The target is the probable chemoreceptor glutamine deamidase CheD from Priestia: MGFVRAPSCIYTVGLGSCVGVVIYDQKEKMAAMAHVMLPYAEKSGDRKFNRAKYADTAVYALCETLLQNGGKLENFRAKIAGGAQMFQHYSTEHDMRIGPRNIEALKRFLQEVNVPLLSKDVGGRRGRTIKFDPVSEVLFIRSINTNVREI

The starting binder is a nanobody, numbered sequentially along its chain: QVQLVESGGGLVQPGGSLRLSCAASGFSISSYAMTWVRQAPGKGPEWIATIFALGYKLYDDSTKGRFTISRDNAKNTLYLQMTSLKPEDTALYYCAKEGFFPNSNLEASLDYRGPGTQVTVSS

The predicted pose of the binder on its target:
Amino acid sequence: MGFVRAPSCIYTVGLGSCVGVVIYDQKEKMAAMAHVMLPYAEKSGDRKFNRAKYADTAVYALCETLLQNGGKLENFRAKIAGGAQMFQHYSTEHDMRIGPRNIEALKRFLQEVNVPLLSKDVGGRRGRTIKFDPVSEVLFIRSINTNVREI
Amino acid sequence: QVQLVESGGGLVQPGGSLRLSCAASGFSISSYAMTWVRQAPGKGPEWIATIFALGYKLYDDSTKGRFTISRDNAKNTLYLQMTSLKPEDTALYYCAKEGFFPNSNLEASLDYRGPGTQVTVSS
Repeated sequence: MGFVRAPSCIYTVGLGSCVGVVIYDQKEKMAAMAHVMLPYAEKSGDRKFNRAKYADTAVYALCETLLQNGGKLENFRAKIAGGAQMFQHYSTEHDMRIGPRNIEALKRFLQEVNVPLLSKDVGGRRGRTIKFDPVSEVLFIRSINTNVREI
Repeated sequence: QVQLVESGGGLVQPGGSLRLSCAASGFSISSYAMTWVRQAPGKGPEWIATIFALGYKLYDDSTKGRFTISRDNAKNTLYLQMTSLKPEDTALYYCAKEGFFPNSNLEASLDYRGPGTQVTVSS
């Protein structure tokens, strides 16, 4: 999990079935990002303090990070990317089913905290690298053998 | 000068109930995840429950259904309601404030903790 203020950008790489979630404050020009791997912390049974790993804890932790840095919930917006369903990807038993579940959990918890999800680039069959710029509020997305997308 | 002061512990019979309080000063609990931890003599610390700034709650499986974490932001106070107490719940209970960027380790995630309040469950 990371945090930046303008003019710095924040990015993550290697999004297969994992979902990159950014929450940003439009007025303070700052953002926090997590690399969500699993939808729910309570079902893990371990590392309950690794809040960035689970959709339910990551959404709340990202909001907390912005609040602690002078943010206001009314100014928070979110964008997400990732959650690919990797065809013939068998690295773990969870990778085949995890992408769609992570996306659904993130949508649920963003709605619970009343943070608008303004854009998404989710699903598909290819991994992604993403970068967020709090000045432009653009999430840049690169997939293997594709042009950079902007959302 | 962050301070956390627990109260409400004591001696109770099995099946009994207690409500622990944690009064915070020097910071606002409204912006932080707050946690209850217990430690029995000769054992390591055991995470019990966390409440996030925006109200999401997580519980350890051993106490889920019997213990409830809550807070009152206006009073800057964290609570743990304990019911159906068992001798195995005997421990020092303390509250803790999580750090700026929490990590996967309980002890490394906690910035400050209180001195604790003793809960003893026995006949």

All structures and outcomes here are computed predictions rather than measurements, and real binding may differ.

Should we expect Y32H, in the binder's CDR1, to leave binding intact or change it? Leave it intact, by the prediction. Tyrosine rests against the target's Q68 and so does histidine, suggesting that either flat ring can cover this side chain. With no clear gain, Y32 stays.

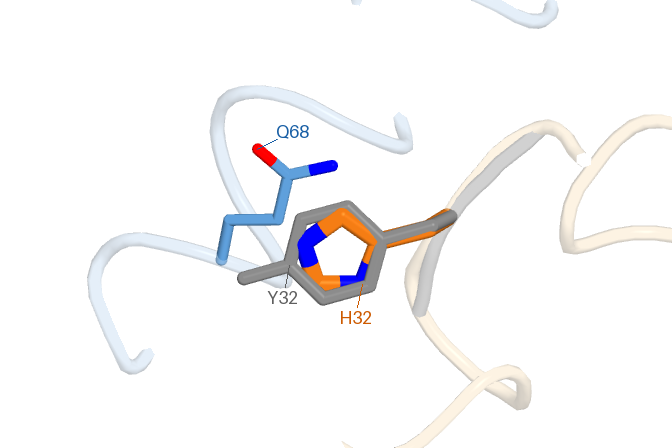
Y32H beside target Q68, with the old side chain in gray, the new one in orange and the target in blue. In every panel, a dashed line is a polar contact in that particular model; a bond that most other predictions lack is treated as absent in the text.

Is the CDR2 variant A53N predicted to bind less well than the starting design? Yes, far weaker binding is predicted. Alanine sits against the target's E64 and hydrogen bonds to it through the backbone. With asparagine, the binder cannot be placed reliably, perhaps because this close approach leaves little room for a larger side chain.

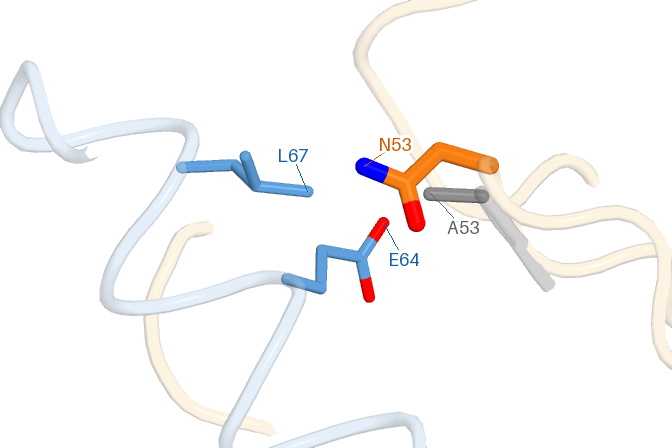
A53N with target residues E64 and L67.

Does F52P, also in CDR2, improve modelled binding? No, predicted binding declines sharply. The phenylalanine ring touches the target's R51, T57, Y60 and E64, whereas the variant finds no dependable binding position. Proline probably covers too little of that surface, and it may also distort the backbone.

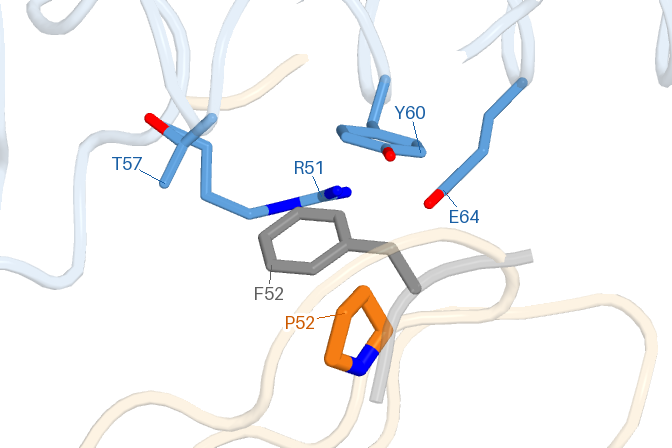
F52P with target residues R51, T57, Y60 and E64.

True or false: the CDR2 variant Y56F is expected to bind less tightly than the starting design? True, it is predicted to bind much less tightly. Tyrosine lies against the target's D56, Y60 and F109 and hydrogen bonds to D56. Phenylalanine lacks only the hydroxyl, yet the modelled complex becomes uncertain, which suggests that this bond matters.

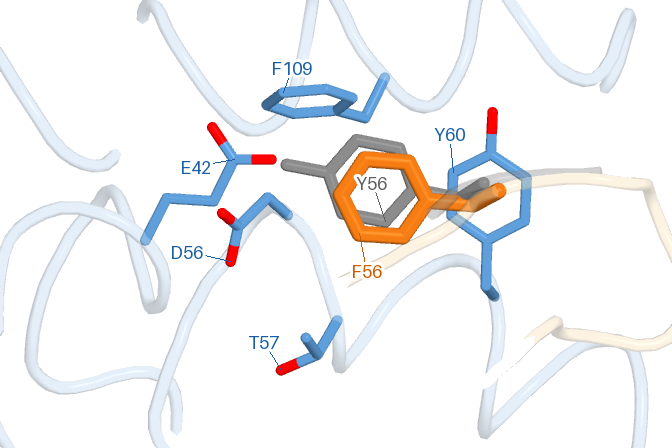
Y56F among target residues including D56, Y60 and F109.

Should we expect Y56R, at the same position, to change binding? No, it is expected to stay about the same. Arginine keeps tyrosine's contacts with the target's D56, Y60 and F109, forming a salt bridge with D56 and a hydrogen bond to its backbone. One polar link apparently substitutes for another, but offers no advantage, so Y56 stays.

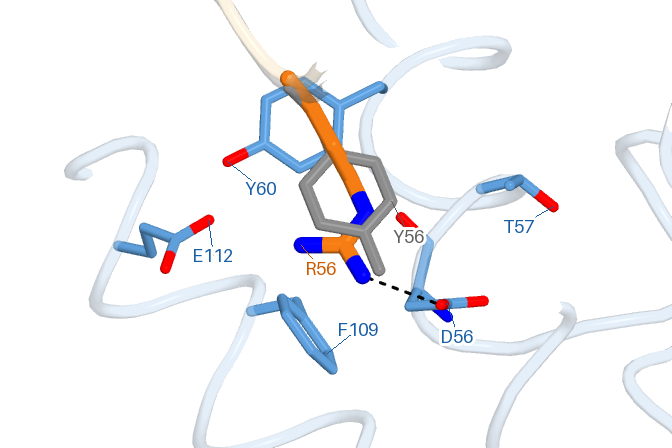
Y56R with target residues D56, T57, Y60, F109 and E112.

Would weaker binding be expected from A53T? Yes, much weaker binding is predicted. Threonine keeps both the backbone hydrogen bond and the packing that alanine has with the target's E64, so the contacts do not explain the loss. Its branched side chain may be hard to accommodate here.

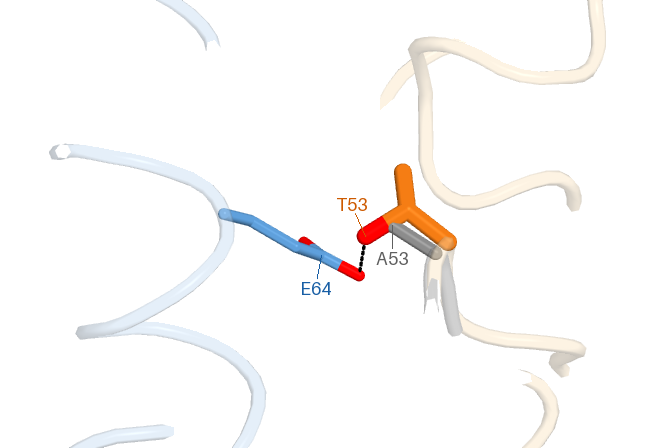
A53T beside target E64.

Compared with the starting design, is the CDR1 variant S31I expected to bind better? Yes, predicted binding improves. Serine offers only a backbone hydrogen bond to the target's Q68. Isoleucine keeps it and also nestles against L67 and Q68, plausibly burying more nonpolar surface on that target helix. The variant with S31I becomes the best design so far.

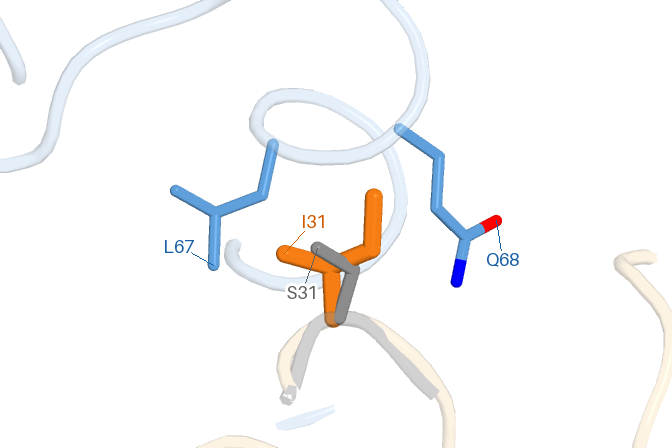
S31I with target residues L67 and Q68.

True or false: adding Y59W in CDR2 loosens modelled binding relative to the best design so far? False; predicted binding is roughly equal. Tyrosine has a backbone hydrogen bond to the target's R47, while tryptophan makes no lasting contact. Elsewhere, the binder's framework W47 gains contact with the target's F49, which may compensate. The mutation is not kept.

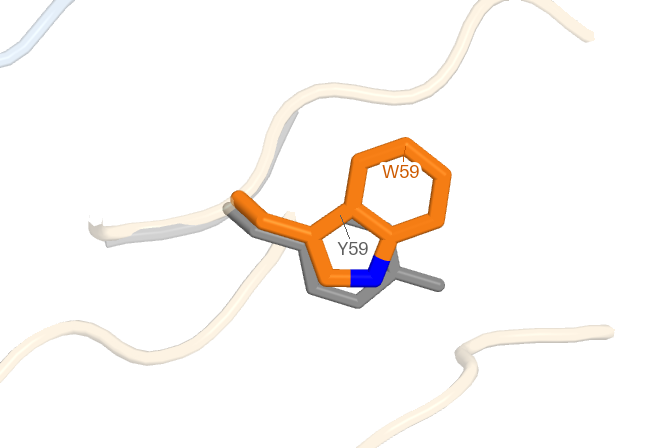
Y59W, with no target residue near enough to be drawn.

Should we expect the neighbouring mutation L58A to leave binding intact or change it? Change it, and the prediction is much worse. Leucine only grazes the target's A41, R47 and T57, and alanine has no consistent contact. Such light contacts hardly explain so large a drop; leucine may help support the shape of CDR2.

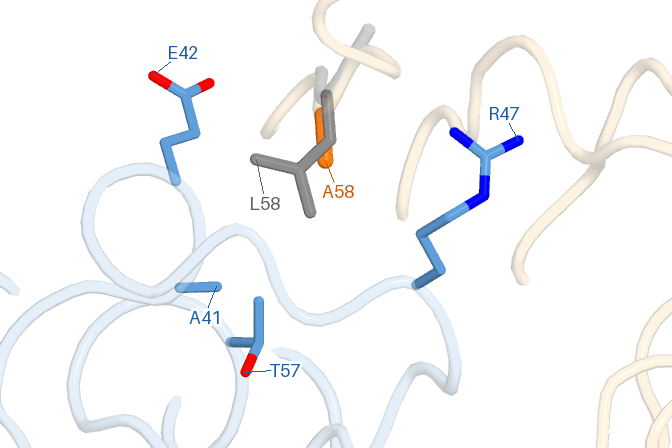
L58A with target residues A41, E42, R47 and T57.

Would the CDR3 variant P102D be expected to bind less well than the best design so far? No, better binding is predicted. Proline simply leans on the target's R51, whereas aspartate forms a salt bridge with it. That charge pairing is a likely source of the gain, though the binder also shifts and its T50 loses a hydrogen bond to the same arginine. P102D is carried forward with S31I.

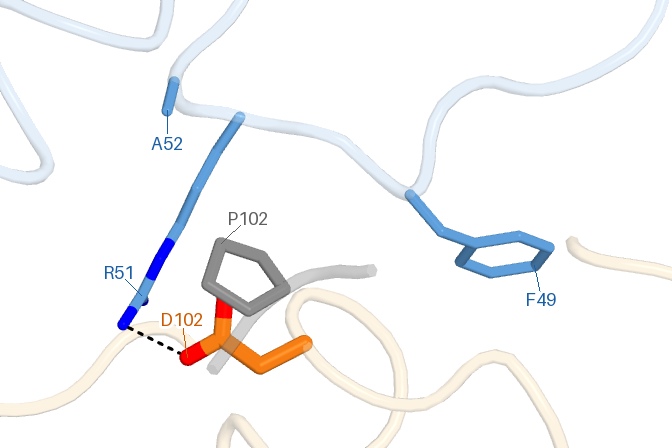
P102D with target residues F49, R51 and A52.

Does Y56M improve on this double mutant? No, computed binding declines. Methionine touches the target's D56, T57 and Y60 as the binder moves, but gives up tyrosine's hydrogen bond to D56 and its contact with F109. Flexible, nonpolar packing seems an incomplete substitute.

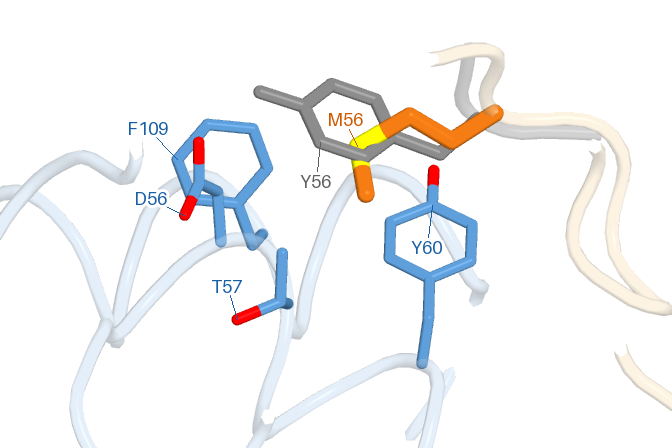
Y56M with target residues D56, T57, Y60 and F109.

True or false: the F52V variant is expected to bind less tightly than the best design so far? True, and the predicted loss is large. Phenylalanine at this stage covers the target's T57, Y60 and E64, while valine yields no trustworthy arrangement of the complex. Taken with the proline trial, this suggests that a small nonpolar side chain cannot replace the broad ring.

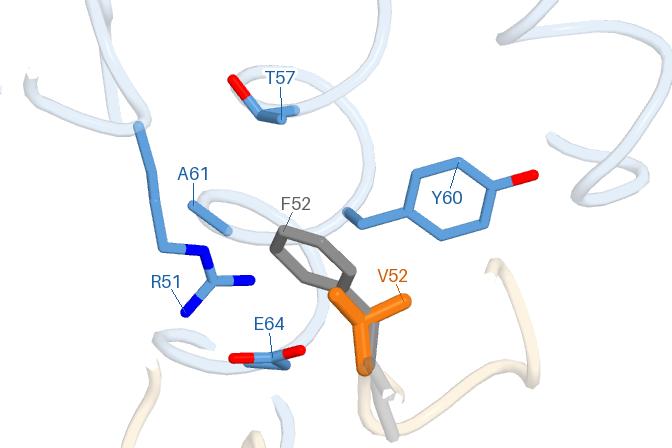
F52V with target residues R51, T57, Y60, A61 and E64.

Should we expect Y56W to preserve binding or alter it? Alter it, with a steep predicted decline. Tyrosine's fit against the target's D56, Y60 and F109 gives way to an uncertain placement of the binder. Tryptophan can donate a hydrogen bond, but its bulkier ring may be unable to aim that donor at D56.

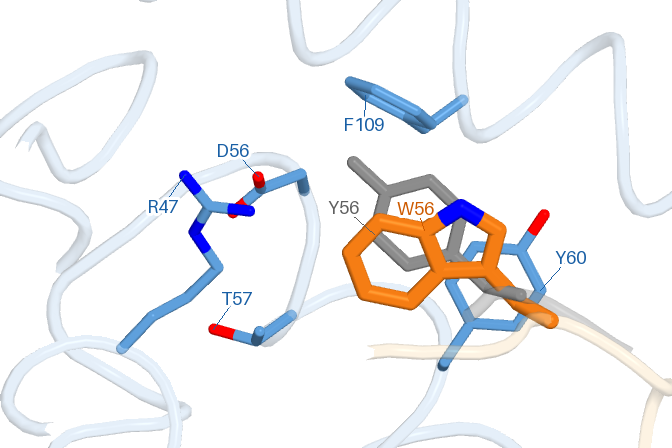
Y56W among target residues including D56, Y60 and F109.

Is the CDR3 variant F101R predicted to bind less well than the best design so far? No, better binding is expected. Phenylalanine lies against the target's F49 and R51. Arginine loses that packing and brings its positive charge near R51, which would ordinarily repel it. These contacts do not explain the gain, which may come from an accompanying shift in the binder's position. F101R is kept.

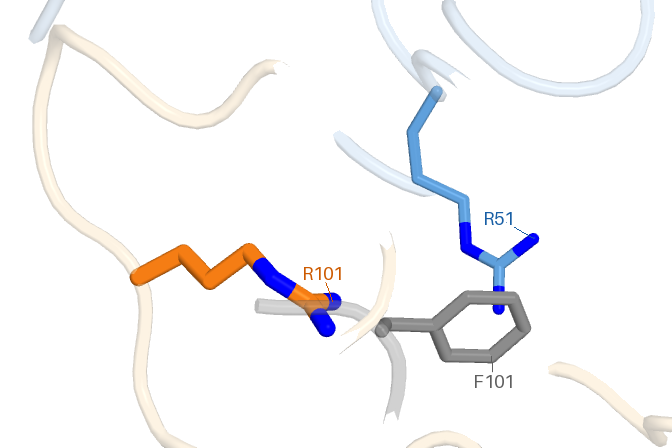
F101R near target R51, with the preceding binder laid onto the variant's pose.

Compared with the best design so far, does A53K improve computed binding? No, predicted binding falls steeply. Lysine could in principle pair with the target's E64, but alanine's close contact and backbone hydrogen bond there give way to a complex that cannot be modelled with confidence. As with asparagine and threonine, size may be the obstacle.

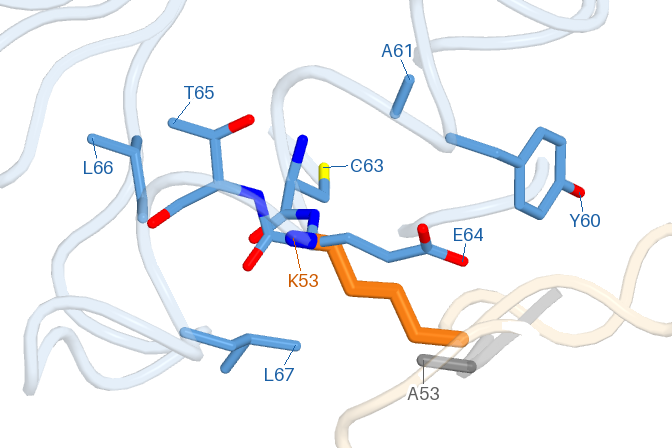
A53K laid onto the earlier design's pose, near target residues including Y60, E64 and L67.

The best design overall carries S31I, F101R and P102D, and has a confidently modelled interface with far better predicted binding than the start: QVQLVESGGGLVQPGGSLRLSCAASGFSISIYAMTWVRQAPGKGPEWIATIFALGYKLYDDSTKGRFTISRDNAKNTLYLQMTSLKPEDTALYYCAKEGFRDNSNLEASLDYRGPGTQVTVSS

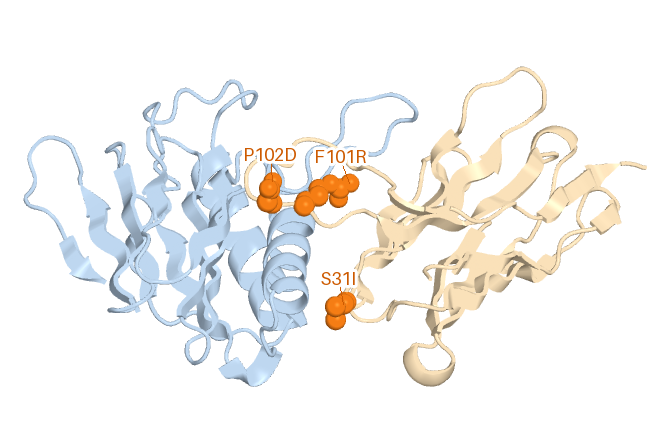
The whole final complex, with the target in pale blue, the binder in pale orange and the side chains changed from the start as orange spheres.

What, then, does this target want from a binder? The predictions favor a CDR2 fitted closely to its helical surface. That means a broad ring at binder position 52 against the target's T57, Y60 and E64, and a small alanine at 53 beside the target's E64. Binder position 56 does best with tyrosine or arginine, which both pack and make a polar bond to the target's D56. The binder's L54 meets the target's Y60, C63, L73 and V113, and its E98 pairs with the target's R51, though no trial tests either.

Around that core, the predictions favor nonpolar isoleucine at binder position 31 against the target's L67 and Q68, tyrosine or histidine at 32, and leucine at 58. In CDR3 they favor aspartate at 102 and arginine at 101, with less certain chemistry: the aspartate's salt bridge is not among the final contacts, and the arginine sits near a like charge. They argue against shrinking the binder's F52 or L58, enlarging its A53, or replacing its Y56 with a side chain that gives up the polar bond to the target's D56.